Student: The target is UPF0235 protein M899_1125 from Bacteriovorax sp. BSW11_IV, possibly just one domain of it, and the binder is a 93-residue minibinder.

Target sequence: MLAGHPEQIISFLTDKNLTIVNPKVEGNSLIMGIDLWAKPGSKKEKIVIGEQGELIVYISERPVEGKANVAITKYVARSLGVSPSSFVLDGGARSKFKRFKLIYTFTDHKNVDYYLEKLKKLFL

Starting design: QRARLSEDQAFRYYSLLFMVLQAARGRSSAEARRSLREDYQRFRELAASRRGGESLLTREEAEELMRDILRRHTDFSDAEIERVVRRAARAAR

How does the design sit?

Tutor: All the structures and binding effects here are computed, and none is a laboratory measurement. The binder lays its first two helices against target strands and loops. On helix 1, Phe11, Tyr14, Ser15 and Phe18 surround the target's Phe97, while Phe18, Met19 and Gln22 meet the target's Trp37. On helix 2, Leu36 and Arg37 lie against the target's Gln52. Salt bridges join binder Asp8 to target Arg99, binder Arg33 to target Glu51, and binder Arg44 to target Asp35.

Student: Each candidate makes swaps in the best binder so far, which we call the template. What does Arg25 to Asn do?

Tutor: It is expected to hurt. Neither side chain makes a steady target contact from this loop, so the contacts don't explain it. Losing a positive charge near the target's Glu51 may matter.

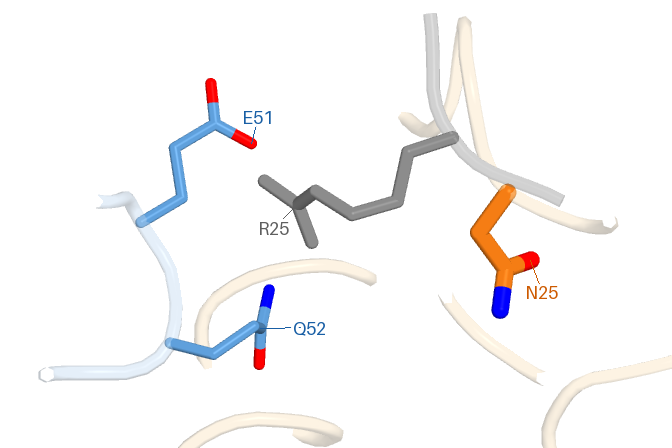
Arg25 to Asn near target Glu51 and Gln52, with the old side chain gray, the new one orange and target residues blue. Here and below, any dashes link polar atoms that lie close in one sampled model; the text follows the consensus of the predictions, so the two can differ.

Student: What about Phe11 to Asn with Tyr14 to Asn?

Tutor: That candidate is far less likely to bind, by the model, and has no reliable pose. In the template both rings touch the target's Phe97, and Phe11 also covers target Gly91, Gly92 and Arg99. Small polar amides probably cannot replace that broad surface.

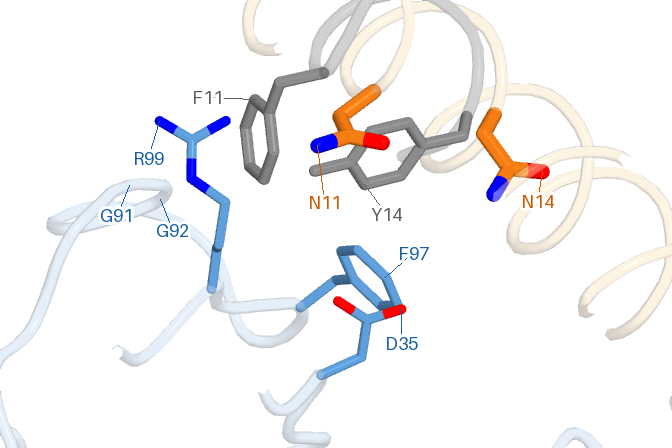
Phe11 to Asn and Tyr14 to Asn, overlaid on the template's pose near target Phe97 and Arg99.

Student: And Ala79 to Glu, on helix 4?

Tutor: This is expected to help, and it becomes the template. Neither residue holds a target contact, so any effect is presumably indirect. Elsewhere, binder Tyr40 takes over from Leu36 in packing against the target's Gln52.

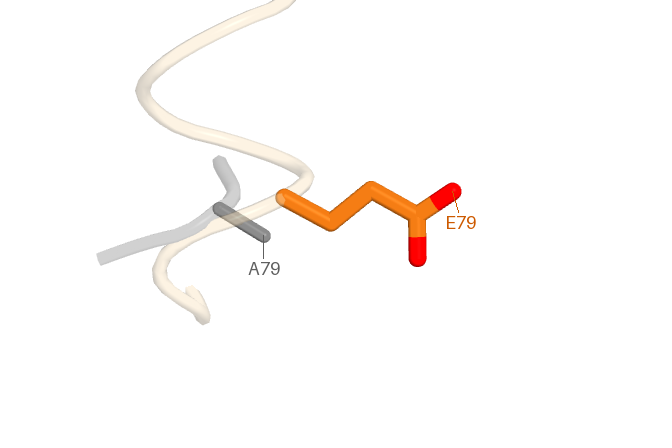
Ala79 to Glu, with no target residue close enough to draw.

Student: How does the binder's Glu54 to Leu fare?

Tutor: It is expected to hurt badly, leaving the docking uncertain. This loop glutamate has no lasting contact with the target, so the interface offers no explanation. A hydrophobic side chain might disturb the binder's own loop.

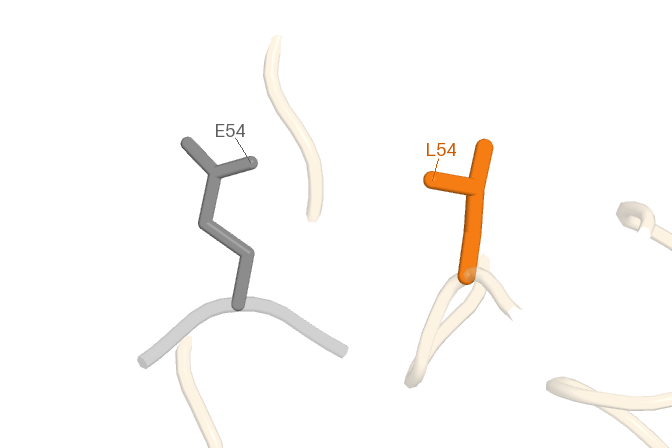
Binder Glu54 to Leu, overlaid on the template's pose, with no target residue nearby.

Student: Suppose we combine Ser15 to Asn and Ala48 to Glu.

Tutor: By the model, binding becomes much less likely, with no settled pose. Ser15 rests against the target's Phe97, and Ala48 grazes target Val21 and Asn22. Both replacements are larger and could crowd their sites, but either could be responsible.

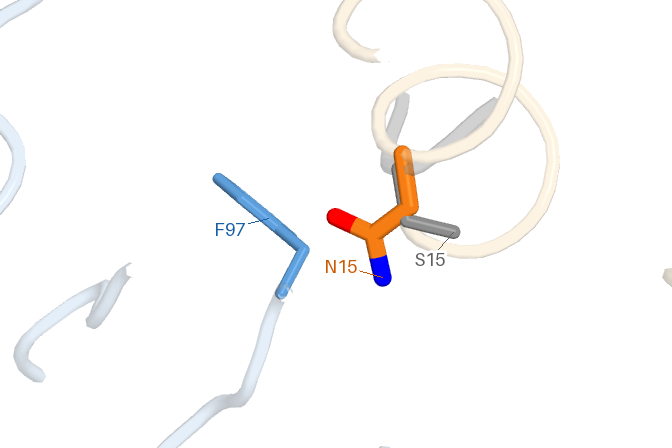
Ser15 to Asn, overlaid on the template's pose beside target Phe97.

Student: What happens with Phe18 to Trp and Arg44 to Tyr?

Tutor: Expect them to hurt a great deal; the model cannot place this binder with confidence. Phe18 fits among target Trp37, Gln52, Glu54 and Phe97, where tryptophan may be too bulky. Arg44 lies on target Val21 and pairs with target Asp35, a salt bridge that tyrosine cannot make.

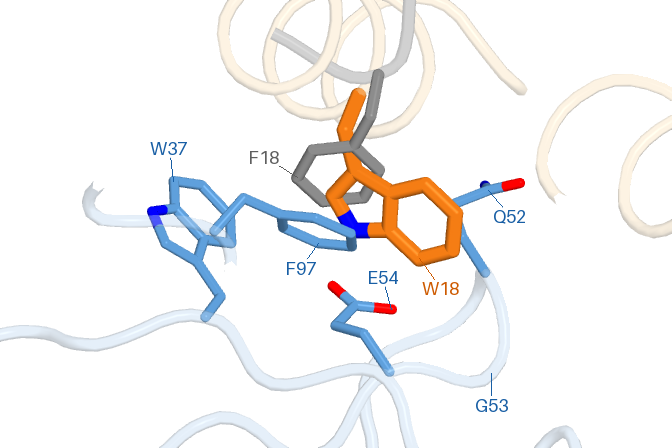
Phe18 to Trp among target Trp37, Gln52, Glu54 and Phe97.

Student: And Ser15 to Ala by itself?

Tutor: The candidate is much less likely to bind, by the model, and its pose is unresolved. Alanine removes only the hydroxyl from a residue touching the target's Phe97, and it usually suits a helix. No hydrogen bond to the target is seen for that hydroxyl, so the size of the drop is unexplained.

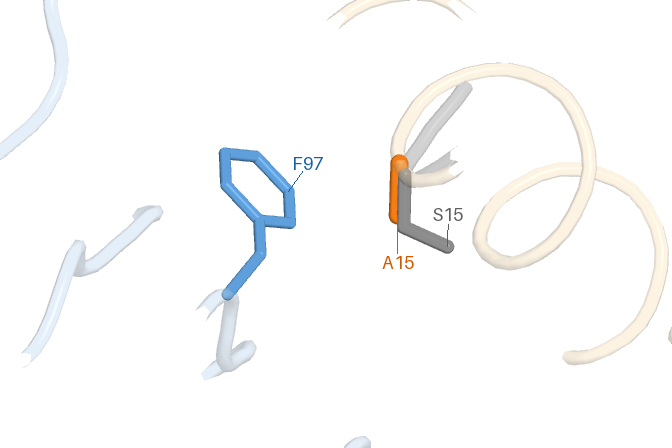
Ser15 to Ala, overlaid on the template's pose next to target Phe97.

Student: What of Met19 to Leu together with Tyr40 to Leu?

Tutor: The pair is expected to hurt severely, and no dependable complex emerges. Met19 leans on the target's Trp37, and Tyr40 on its Gln52. Leucine keeps things hydrophobic, but may lack both methionine's flexible reach and tyrosine's flat face.

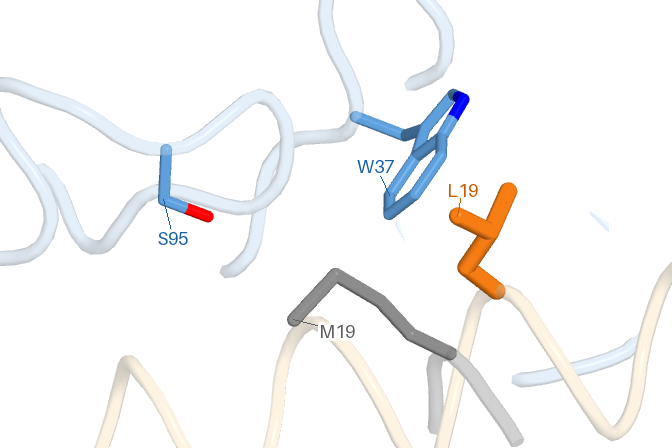
Met19 to Leu near target Trp37 and Ser95.

Student: How about Glu7 to Ile and the binder's Arg37 to Lys?

Tutor: They make binding far less likely, by the model, with no clear docking. Glu7 sits near the like-charged target Asp90, so removing its charge looks attractive, but it also has a backbone hydrogen bond with target Arg99. Arg37 packs against target Glu51, and lysine keeps the charge without the flat guanidinium group. We can't tell which swap costs more.

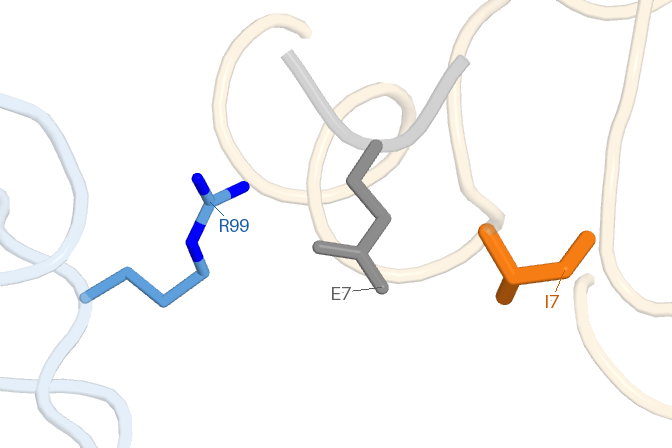
Glu7 to Ile, overlaid on the template's pose near target Arg99.

Student: Now take Phe18 to Leu with Arg50 to His.

Tutor: These are expected to hurt greatly, and the pose becomes unreliable. Arg50 only brushes the target's Asn22, whereas Phe18 spans the target's Trp37 and Phe97. The missing ring is the likelier cause, though the pairing leaves that open.

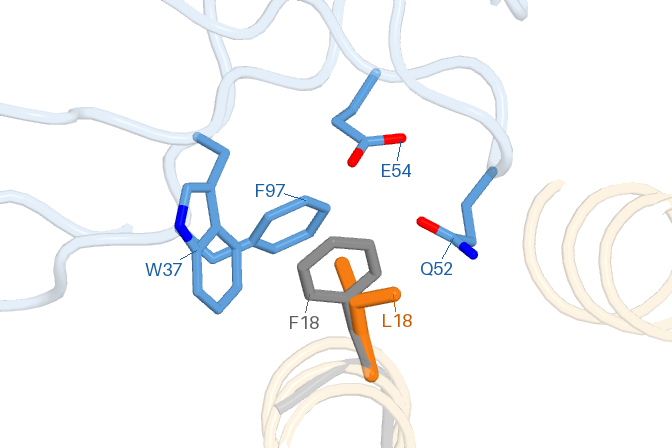
Phe18 to Leu amid target Trp37, Gln52, Glu54 and Phe97.

Student: What do Phe11 to Gln and Tyr14 to Gly give?

Tutor: A design much less likely to bind, by the model, with no firm placement. Both rings on the target's Phe97 are gone, including Phe11's cover over target Lys98 and Arg99. Glycine may also loosen the helix.

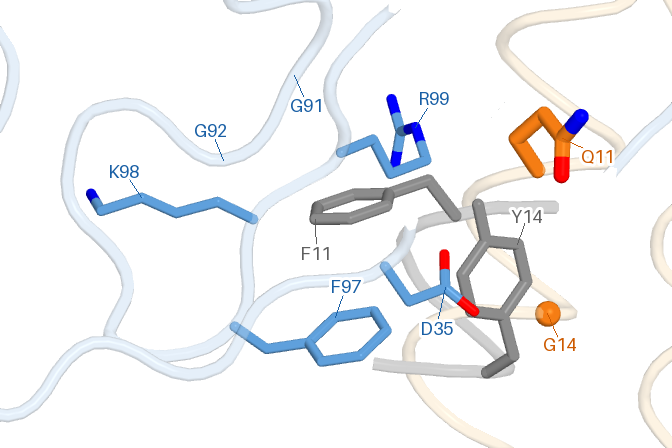
Phe11 to Gln and Tyr14 to Gly near target Phe97, Lys98 and Arg99.

Student: And Phe11 to Asn alone?

Tutor: Even alone it is expected to hurt badly, and the pose is lost with Tyr14 still present. That isolates position 11. Its ring lies across the target's Gly91, Gly92, Phe97, Lys98 and Arg99, and asparagine is probably too short and polar to cover that patch.

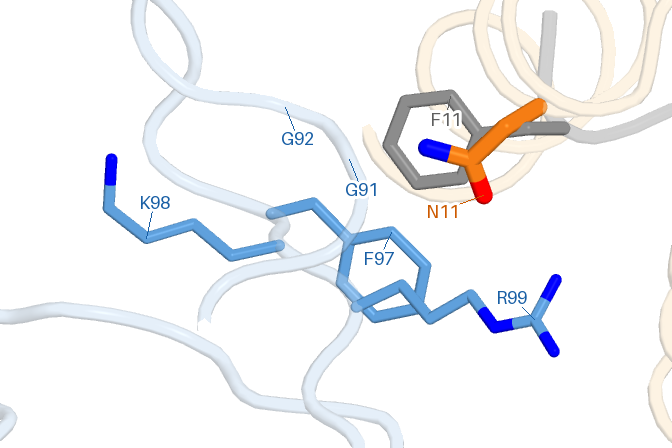
Phe11 to Asn beside target Gly91, Gly92, Phe97, Lys98 and Arg99.

Student: Consider Phe11 to Glu with Tyr14 to Ile.

Tutor: By the model, this one is far less likely to bind and has no trustworthy pose. Glutamate could in principle pair with the target's Arg99, and isoleucine could touch its Phe97, but these apparently don't make up for the aromatic packing.

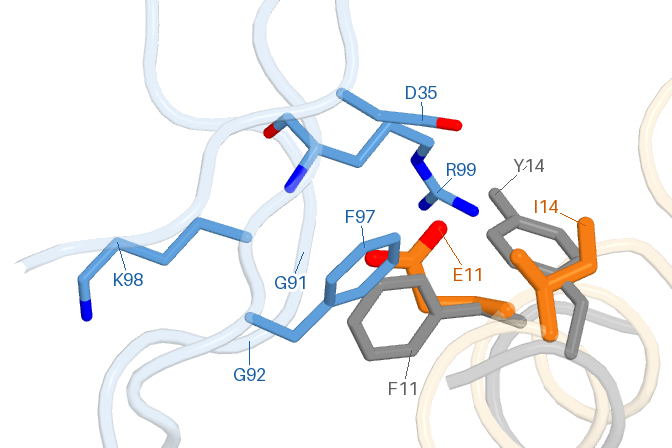
Phe11 to Glu and Tyr14 to Ile, overlaid on the template's pose near target Phe97 and Arg99.

Student: What about Arg25 to His?

Tutor: It is expected to hurt considerably, leaving the binder's position in doubt. In the present template, Arg25 forms a salt bridge with the target's Glu51. Histidine is shorter and mostly neutral, so this result and the asparagine one both suggest that a long, positive side chain suits the spot.

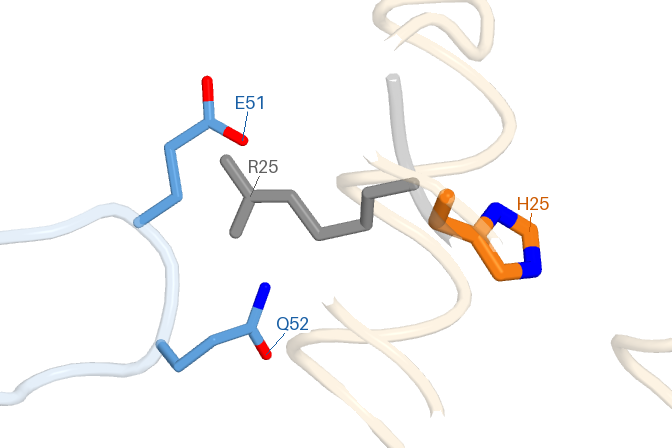
Arg25 to His, overlaid on the template's pose near target Glu51 and Gln52.

Student: And Arg33 to His plus Ser49 to Gln?

Tutor: Binding is much less likely, by the model, and no convincing pose remains. Arg33 also pairs with the target's Glu51, while Ser49 hydrogen-bonds to the target's Asn22. Histidine probably gives up the salt bridge, and glutamine may be too long for serine's close fit.

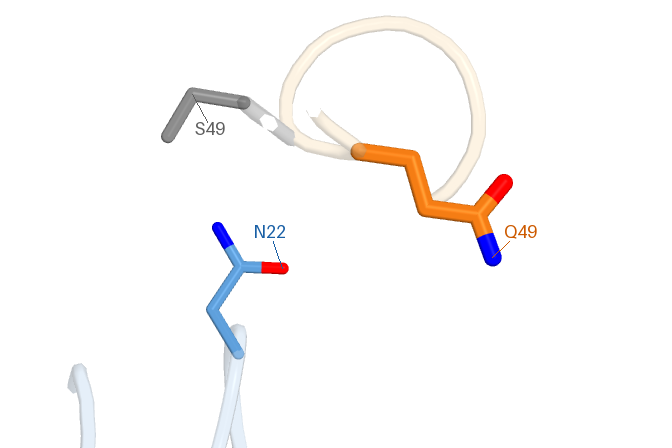
Ser49 to Gln, overlaid on the template's pose beside target Asn22.

Student: How do Phe18 to Ile and the binder's Arg37 to Met do?

Tutor: Together they are expected to hurt heavily, with the docking again uncertain. Isoleucine puts a branched side chain where a flat ring meets the target's Trp37 and Phe97, and methionine removes a positive charge beside the target's Glu51. Either could account for it.

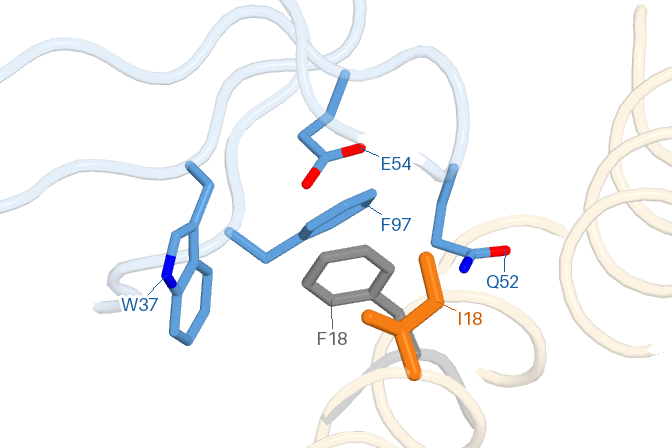
Phe18 to Ile, overlaid on the template's pose among target Trp37, Gln52, Glu54 and Phe97.

Student: What comes of Leu36 to Gln and Glu45 to Gln?

Tutor: This candidate is more likely to bind, by the model, and becomes the template. Position 36 just skims the target's Gln52 before and after. Glu45 has no steady contact, but Gln45 hydrogen-bonds to the backbone of target Ile20, plausibly because an amide can donate a bond where a carboxylate cannot. Binder Arg37 also reaches target Asn17, while Tyr40 eases off target Gln52. Neither swap can take sole credit.

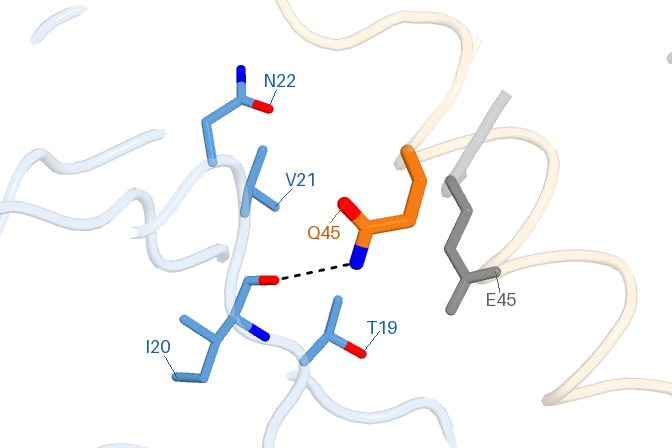
Glu45 to Gln near target Thr19, Ile20, Val21 and Asn22.

Student: From there, what about Phe11 to Asn with Tyr40 to Phe?

Tutor: The combination is expected to hurt badly, and yields no secure pose. Tyr40 only lightly touches target Asp35, Gln52 and Phe97, whereas Phe11 packs broadly. Since Phe11 to Asn is so costly by itself in the earlier template, this says little about position 40.

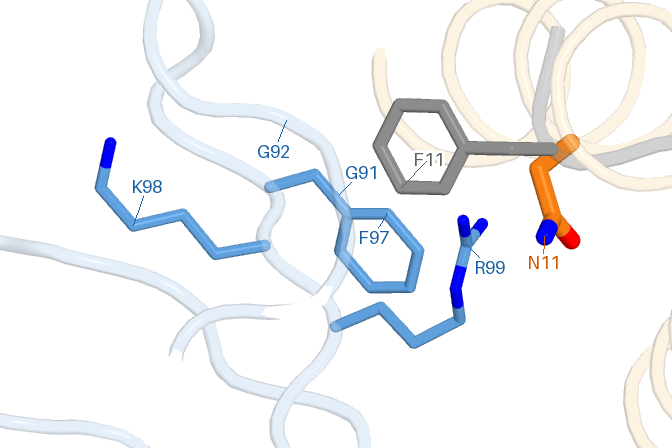
Phe11 to Asn next to target Gly91, Gly92, Phe97, Lys98 and Arg99.

Student: And Ser15 to Ala with Tyr40 to Phe?

Tutor: They are expected to help, and both enter the template. Ala15 keeps serine's contact with the target's Phe97, and Phe40 settles against target Gln52. Binder Met19 gains target Phe97, Gln22 packs on target Trp37, and Arg37 hydrogen-bonds to the backbone of target Asn17. Meanwhile Phe11 leaves the target glycines, and Glu7 loses its backbone bond with target Arg99.

Shedding the hydroxyls may allow snugger packing. Yet Ser15 to Ala alone is expected to hurt badly in the earlier template, so its effect seems to depend on Phe40, the new glutamines, or both.

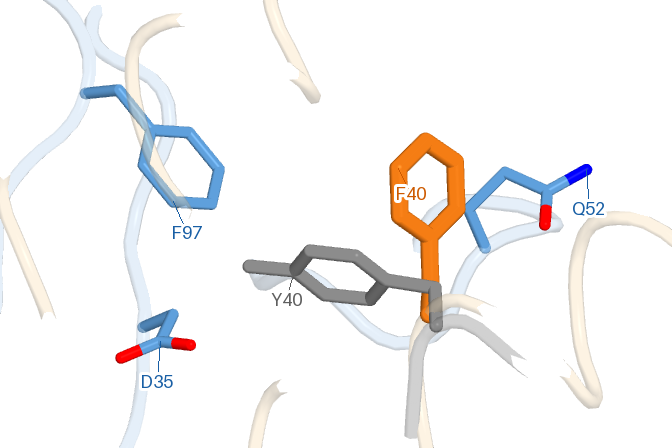
Tyr40 to Phe near target Asp35, Gln52 and Phe97.

Student: Which design is best overall?

Tutor: That last one, which is far more likely to bind than the start, by the model, and has a confidently predicted interface. It carries Ser15 to Ala, Leu36 to Gln, Tyr40 to Phe, Glu45 to Gln and Ala79 to Glu.

Final design: QRARLSEDQAFRYYALLFMVLQAARGRSSAEARRSQREDFQRFRQLAASRRGGESLLTREEAEELMRDILRRHTDFSDEEIERVVRRAARAAR

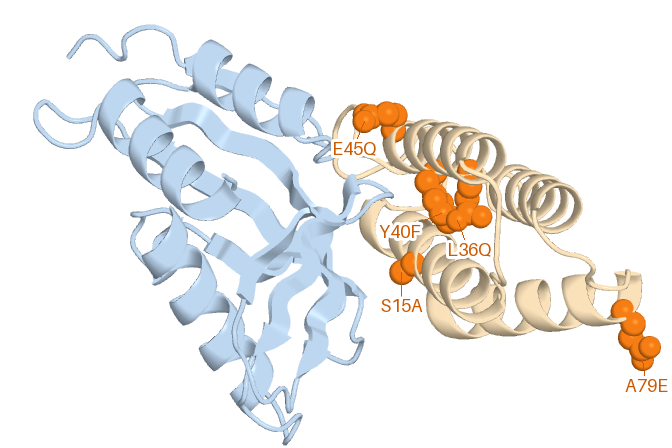
The whole final complex, with the target pale blue, the binder pale orange and side chains that differ from the start as orange spheres.

Student: So what does this target want from a binder?

Tutor: The predictions favor an aromatic and hydrophobic face over the target's Phe97 and Trp37, built from binder Phe11, Tyr14, Phe18 and Met19. The evidence is firmest for Phe11, since the others change only in pairs. They also favor a small residue at binder position 15, with alanine preferred only in the final setting, where Phe40 lies on target Gln52.

Around that core they favor complementary charges: binder Glu7 and Asp8 at target Arg99, Arg25 and Arg33 toward target Glu51, and Arg44 at target Asp35. Binder Arg37 adds hydrogen bonds to target Asn17 and Thr19, and Ser49 one to target Asn22.

They argue against polar replacements for Phe11, reshaping the ring at position 18, and trading these arginines for shorter or neutral residues. Nor is a position without contacts free to change, as the expected harm from leucine at binder position 54 shows.